Designing a minibinder against a xylose isomerase-like TIM barrel protein

The surface this binder covers is a row of exposed strands, flanked by helices and loops rich in tryptophan, methionine and leucine. It belongs to a xylose isomerase-like TIM barrel domain-containing protein from Bacillota. The 64-residue binder lays one strand along the target's strands and rests two helices nearby.

Target sequence: MTKTHPITVSSWTLGDKCSFEDRCKAASEAGYDGIGLRAETYVDALNEGLTDKDILDILAKYNIRCTEVEYIVQWCEEPRTYEQKYKEQMCFHMCELFGVKHINTGLMEDYPIDYTAKKLQELAARAGKWIIALEPMPYSGLPNLDKTWKIMQKANCDNVYMLLDMWHWVRADQPYNMLTKEQAKRVISIQLMTLIQDHTLNQFCVMNQCMTV

Starting binder: ERDEKYRFVKKTVRFDPDDSGDPDDPDFLEEILETFEKFSDANRRILKFSSPDFFEDFDDRLRR

Every structure and every effect on binding here comes from computation, not experiment. Each variant is compared with the parent, the best design up to that point, and replacements are always in the binder.

1. Would Phe8Ile/Leu47Phe change predicted binding? Phe8, on the strand, lies against target Trp12, Trp167, Met193 and Leu195, while Leu47, in the first helix, meets target Trp167 and Val170. Yes, it is far weaker in the model, and the variant cannot be placed reliably. Both positions border the same tryptophan, so the new shapes may crowd that patch.

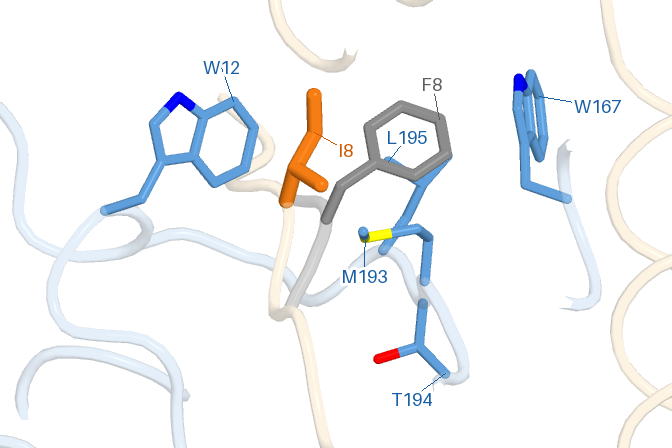
Phe8Ile near target Trp12, Trp167, Met193 and Leu195, with the old side chain gray, the new one orange and target residues blue. Throughout, dashed lines are the polar contacts of just the one model drawn; a bond that most other predictions lack is treated as absent in the text.

2. How does computed binding shift, if at all, with Asp18Asn/Ala42Leu? Asp18, in a loop, forms a salt bridge with target Lys101, and Ala42, in the first helix, grazes target Leu192. The prediction shifts downward, with no dependable pose. Leucine may be too bulky here, though the pair cannot be separated.

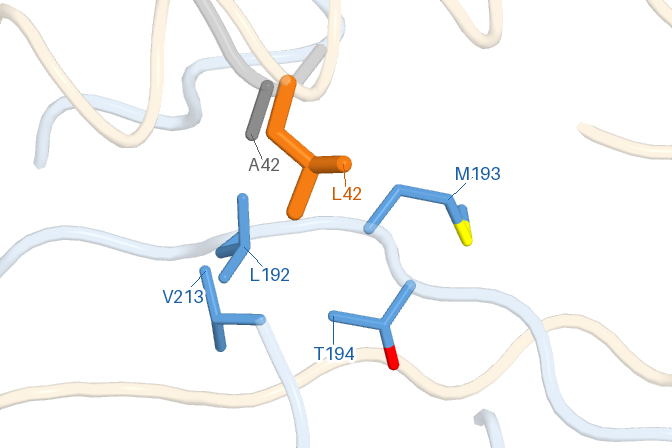
Ala42Leu beside target Leu192, Met193 and Thr194.

3. Is Leu33Phe/Phe36Tyr predicted to make the binder bind better? In the first helix, Leu33 touches target Lys181 and Ala184, and Phe36 fills a pocket of target Leu164, Met166, Trp169, Tyr176, Leu179 and Ile190. No, it is predicted to bind much worse, and its placement is uncertain. Tyrosine's hydroxyl may be costly to bury in so greasy a pocket.

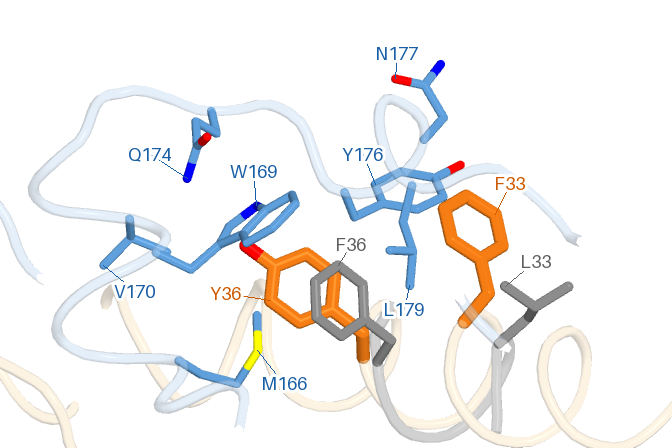
Leu33Phe/Phe36Tyr laid onto the parent's pose, near target Met166, Trp169, Tyr176 and Leu179.

4. Is the modelled interaction likely to be reinforced by Phe28Trp/Phe55Tyr? Phe28, in the first helix, brushes target His5, and Phe55, in the second, leans on target Arg171. No, it is predicted to stay about as it is. Trp28 finds no lasting partner and Tyr55 rests on target Trp167, apparently an even trade. The parent stays.

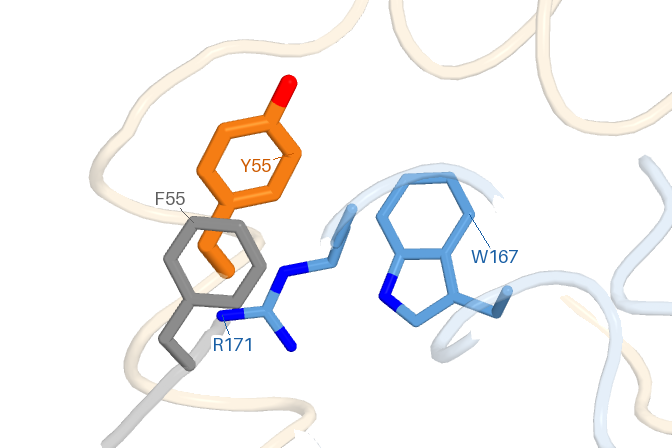
Phe55Tyr with target Trp167 and Arg171.

5. Would Val13Phe/Phe49Ile be a stronger or a weaker candidate in the prediction? Val13 touches target His5 and pairs its backbone with target Ile190, while Phe49, in the first helix, covers target Leu195. Weaker, the model suggests, and no convincing pose emerges. A ring at 13 could disturb strand pairing, or shrinking 49 could cost packing.

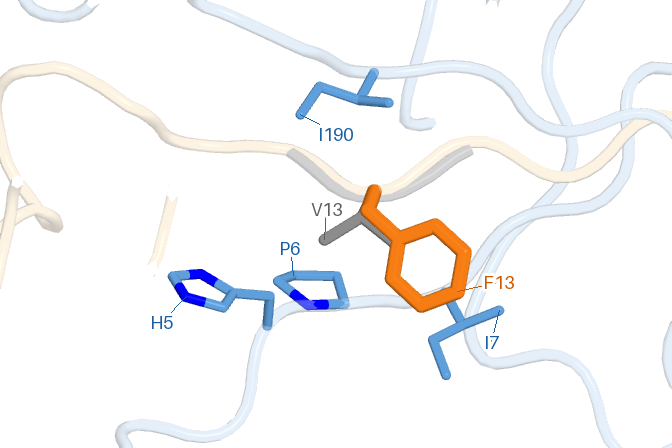
Val13Phe among target His5, Pro6, Ile7 and Ile190.

6. Would Phe8Leu/Phe36Met be expected to bind any differently? These rings occupy the target's Trp167/Met193/Leu195 patch and its Leu164/Met166/Trp169 pocket, respectively. Yes, more strongly in the prediction, and this variant becomes the parent. Leu8 keeps target Met193 and Leu195, and Met36 keeps every pocket contact except target Ile190, which binder Ile32 picks up. Flexible hydrophobic chains may fit more comfortably than rigid rings, though neither replacement can take sole credit.

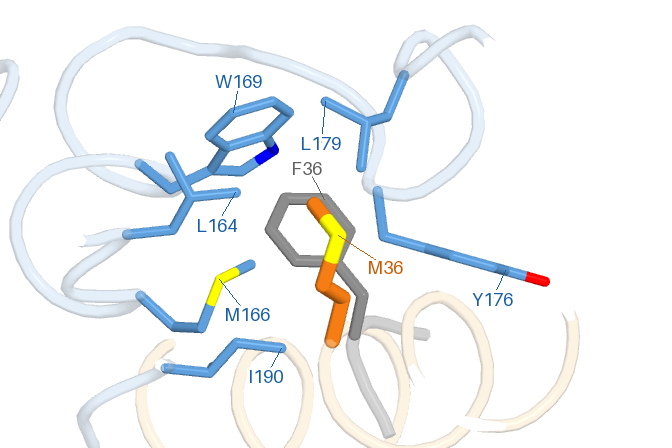
Phe36Met with target Leu164, Met166, Trp169, Tyr176, Leu179 and Ile190.

7. Which way does modelled binding move with Lys10Gly/Met36Arg? Lys10 pairs its backbone with target Ser10 and lies along target Gln191 and Met193, and Met36 occupies the hydrophobic pocket. Predicted binding drops sharply, leaving no trustworthy pose. Either could be responsible, since glycine tends to loosen strands and arginine brings charge into a nonpolar site.

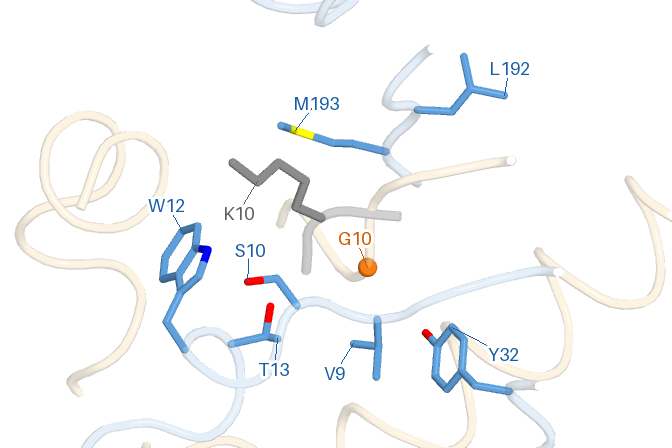
Lys10Gly near target Ser10, Trp12, Thr13 and Met193.

8. Does Arg2Lys/Leu33Phe improve computed binding? Arg2, in the opening loop, has no regular target partner, and Leu33 now only skims target Tyr176, Asn177 and Leu179. No, predicted binding stays about the same, so the parent is kept. Lys2 remains free, and Phe33 meets target Leu179, Lys181 and Ala184. This tolerance points to Tyr36 as the trouble in variant 3, although the parents differ.

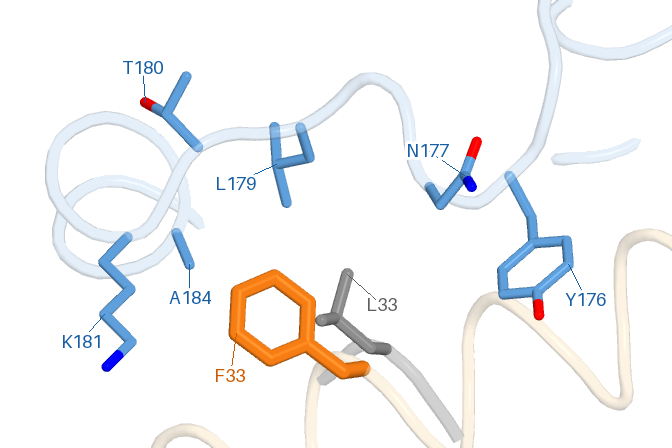
Leu33Phe beside target Leu179, Lys181 and Ala184.

9. Is Phe15Val/Glu34Pro likely to reinforce the modelled interaction? Phe15, just past the strand, spreads over target His5, Ile188, Ser189 and Ile190, while Glu34, in the first helix, has no steady partner. No, it is predicted to be badly undermined. Val15 keeps the backbone bond to target Ile188 but packs only against target Ile190. Lost coverage and a helix strained by proline are both plausible causes.

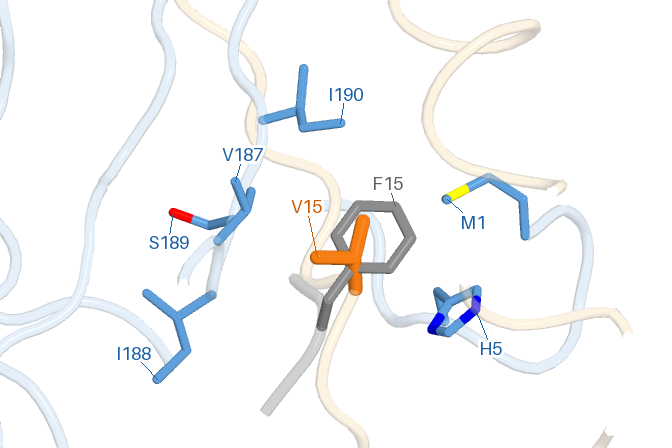
Phe15Val with target His5, Ile188, Ser189 and Ile190.

10. Is Arg14Glu/Asp24Gln expected to be a stronger or a weaker candidate? Arg14 ends the strand against target Thr67, near the like-charged target Arg65, and loop residue Asp24 forms a salt bridge with target Lys185. Weaker, by prediction. Glu14 hydrogen-bonds to target His102 but sits close to target Glu68, and Gln24 loses the bridge. One repulsion seems to replace another while an attraction disappears.

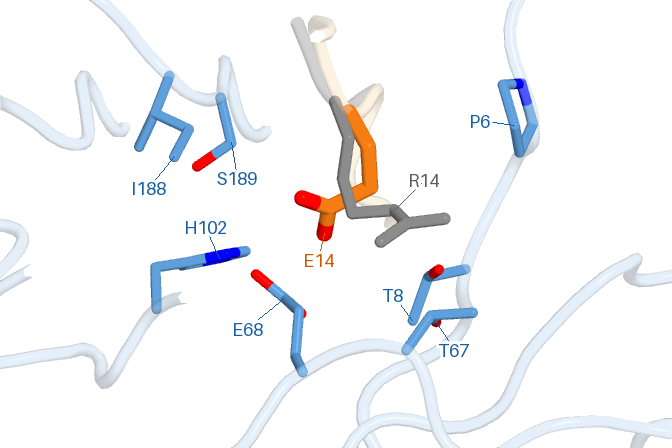
Arg14Glu near target Thr67, Glu68 and His102.

11. Would Lys11Gln/Asp18Trp alter computed binding? Lys11, on the strand, touches target Ile7, Tyr32 and Thr194, and Asp18 pairs with target Lys101. No, the prediction is essentially unchanged, and the parent stands. Gln11 hydrogen-bonds to target Tyr32, and Trp18 lies across target Lys101, Ile131 and Ile188. That salt bridge looks replaceable, which shifts suspicion in variant 2 toward Leu42.

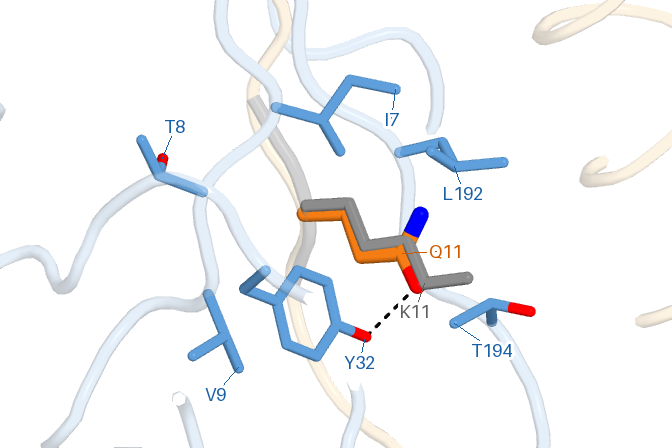
Lys11Gln among target Ile7, Tyr32, Leu192 and Thr194.

12. How does predicted binding shift with Arg7Lys/Arg14Thr? Arg7, on the strand, bonds through its backbone to target Ile196, and Arg14 rests on target Thr67 near target Arg65. It hardly shifts in the model, so neither is carried forward. Lys7 preserves the backbone bond, Thr14 makes only glancing contact, and binder Asp16 gains a salt bridge to target Lys101. Neither arginine seems essential.

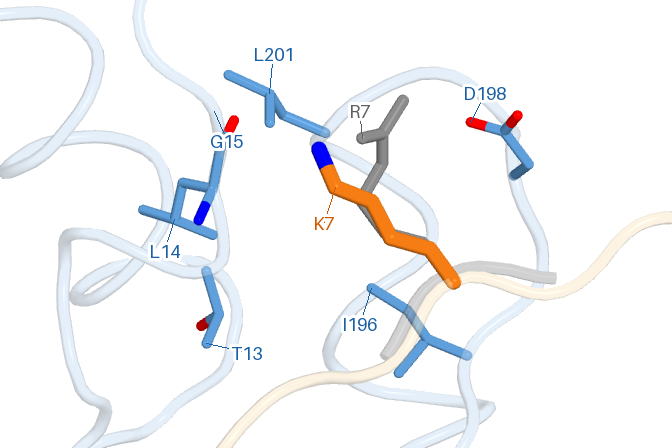
Arg7Lys near target Leu14, Ile196 and Asp198.

13. Is Glu31Asp/Leu62Ala predicted to bind better? Glu31, in the first helix, hydrogen-bonds to target His5, and Leu62, in the second, touches target Trp12 and Met193. Yes, predicted binding goes up, making this the new parent. Asp31 keeps its bond and also packs against the histidine, while the backbone of Ala62 bonds to target Arg38. Shorter side chains may let the helices settle closer, but their separate contributions are unknown.

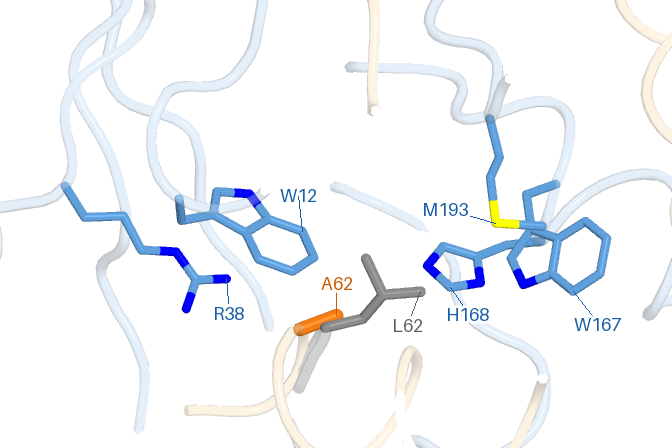
Leu62Ala near target Trp12, Arg38 and Met193.

14. Is the computed interaction likely to be reinforced by Glu4Gln/Phe55Ile? Glu4, in the opening loop, grazes target Gln197 and His199, and Phe55 rests on target Trp167. Yes, the prediction says it is, and both pass into the parent. Gln4 brushes target Asp198, Ile55 stays on the tryptophan, and binder Leu8 regains it. Removing a negative charge near an aspartate may help, but the contacts explain little.

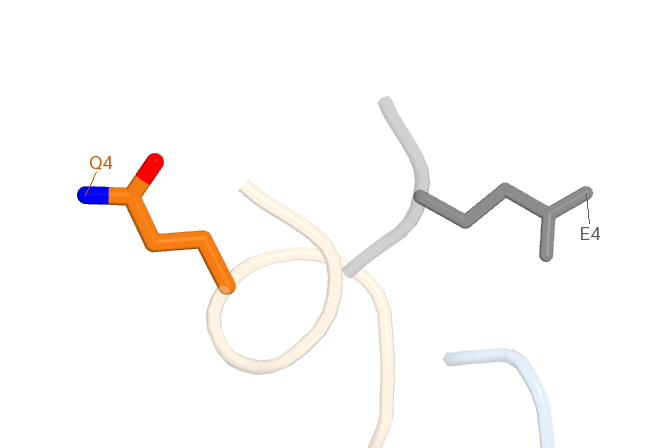
Glu4Gln, with the old binder laid onto the new pose and no target residue close enough to draw.

15. Would Lys10Leu/Asp22Tyr be stronger or weaker in the prediction? In this parent, Lys10 forms salt bridges with target Glu135 and Asp165 and a hydrogen bond with target Gln191. Loop residue Asp22 has no steady partner. Much weaker, the model indicates. Leu10 keeps the backbone pairing but loses those three polar contacts, and Tyr22's new bond to target His5 apparently cannot compensate.

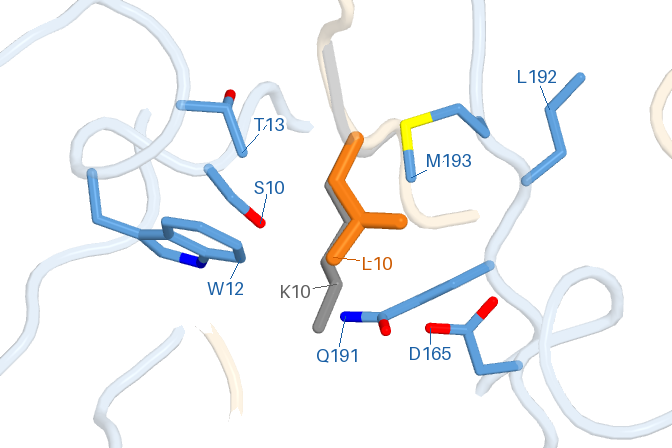
Lys10Leu with target Ser10, Asp165 and Gln191.

16. Would Val9Ala/Lys10Leu be expected to bind any differently from the parent? Val9 pairs its backbone with target Thr194 and touches target Ile196, while Lys10 reaches the two target acids. Yes, far more weakly in the prediction. Ala9 loses the isoleucine contact, and Leu10 packs against target Trp12 and Met193. Nonpolar packing seems a poor substitute for the salt bridges.

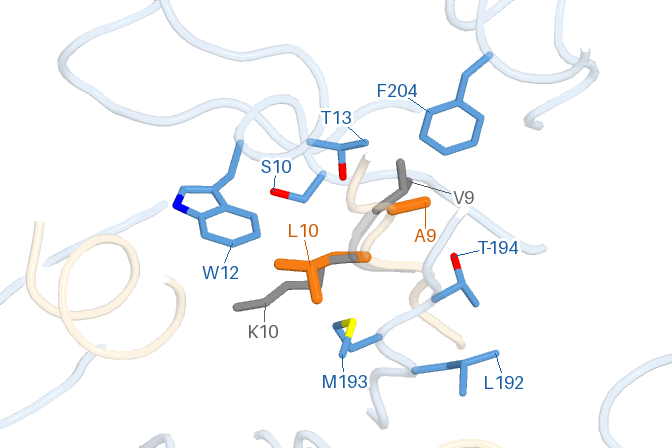
Val9Ala/Lys10Leu near target Ser10, Trp12, Met193 and Thr194.

17. Where does modelled binding go with Arg7Met/Lys10Leu? Arg7 now touches target Leu14 and forms a salt bridge with target Asp198, and Lys10 holds target Glu135 and Asp165. The prediction goes down. Met7 turns to target Leu201 and Cys205, and Leu10 again lacks the bridges. Leucine at 10 is the likely common cause across these variants, though it is never tested alone.

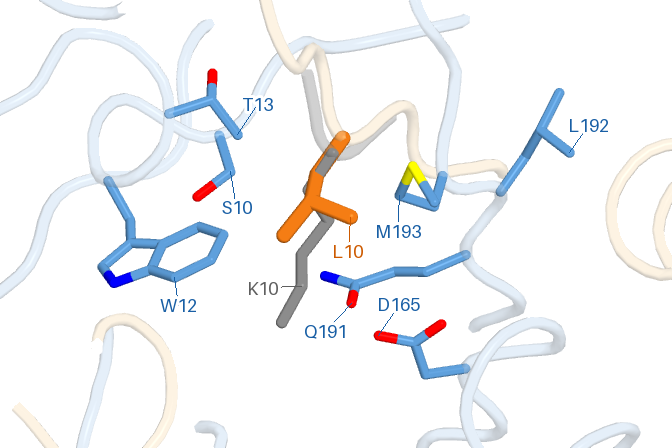
Lys10Leu among target Ser10, Trp12, Thr13, Asp165 and Met193.

18. Is Thr35Val/Arg64Phe predicted to make the binder bind better? Thr35, in the first helix, touches target Ile190, and the terminal Arg64 skims target Arg38 and Glu40. No, predicted binding is about level, and the parent stays. Val35 adds target His5, and Phe64 reaches target Tyr71, Val73 and Met108. Binder Arg7 loses its salt bridge, which may offset those gains.

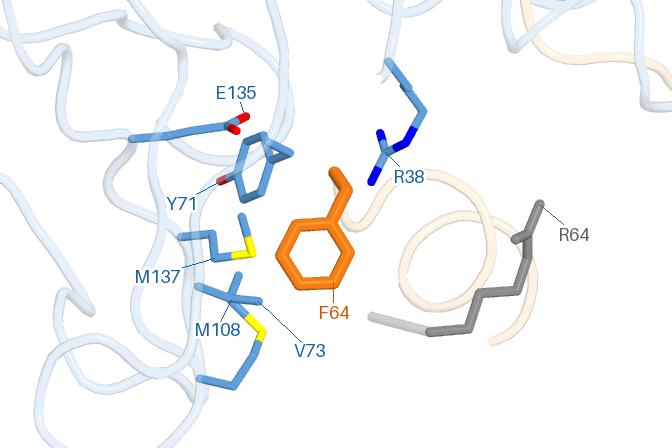
Arg64Phe near target Arg38, Tyr71, Val73 and Met108, with the old binder laid onto the new pose.

The best design overall is variant 14, carrying Glu4Gln/Phe8Leu/Glu31Asp/Phe36Met/Phe55Ile/Leu62Ala. Its interface is confidently modelled, and it is predicted to bind far better than the starting binder.

Final binder: ERDQKYRLVKKTVRFDPDDSGDPDDPDFLEDILETMEKFSDANRRILKFSSPDFIEDFDDRARR

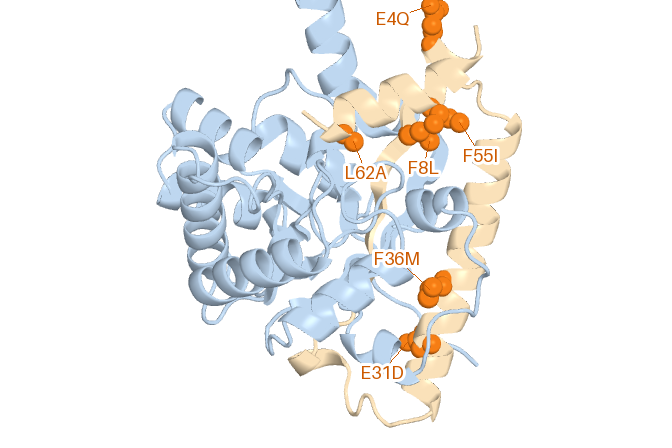
The whole final complex, with the target pale blue, the binder pale orange and the changed side chains as orange spheres.

What does this target want? The predictions favor a binder strand, roughly positions 5 to 15, whose backbone pairs with target Thr8 and Ser10 and with the run from target Ile188 to Asp198. Along it, they favor leucine at 8, lysine at 10 to meet target Glu135 and Asp165, valines at 9 and 13, and a broad ring at 15.

In the binder's helices, the predictions favor methionine at 36 for the hydrophobic pocket, aspartate at 31 beside target His5, nonpolar residues at 46, 47, 55 and 58 around target Trp167, and small residues at 42 and 62. Extra bulk at 18, 28, 33 or 64 is tolerated without predicted gain. Because every replacement comes in a pair, the warnings are inferences: avoid losing the charge at 10, putting polar groups at 36, placing an acid at 14 or introducing proline into the first helix.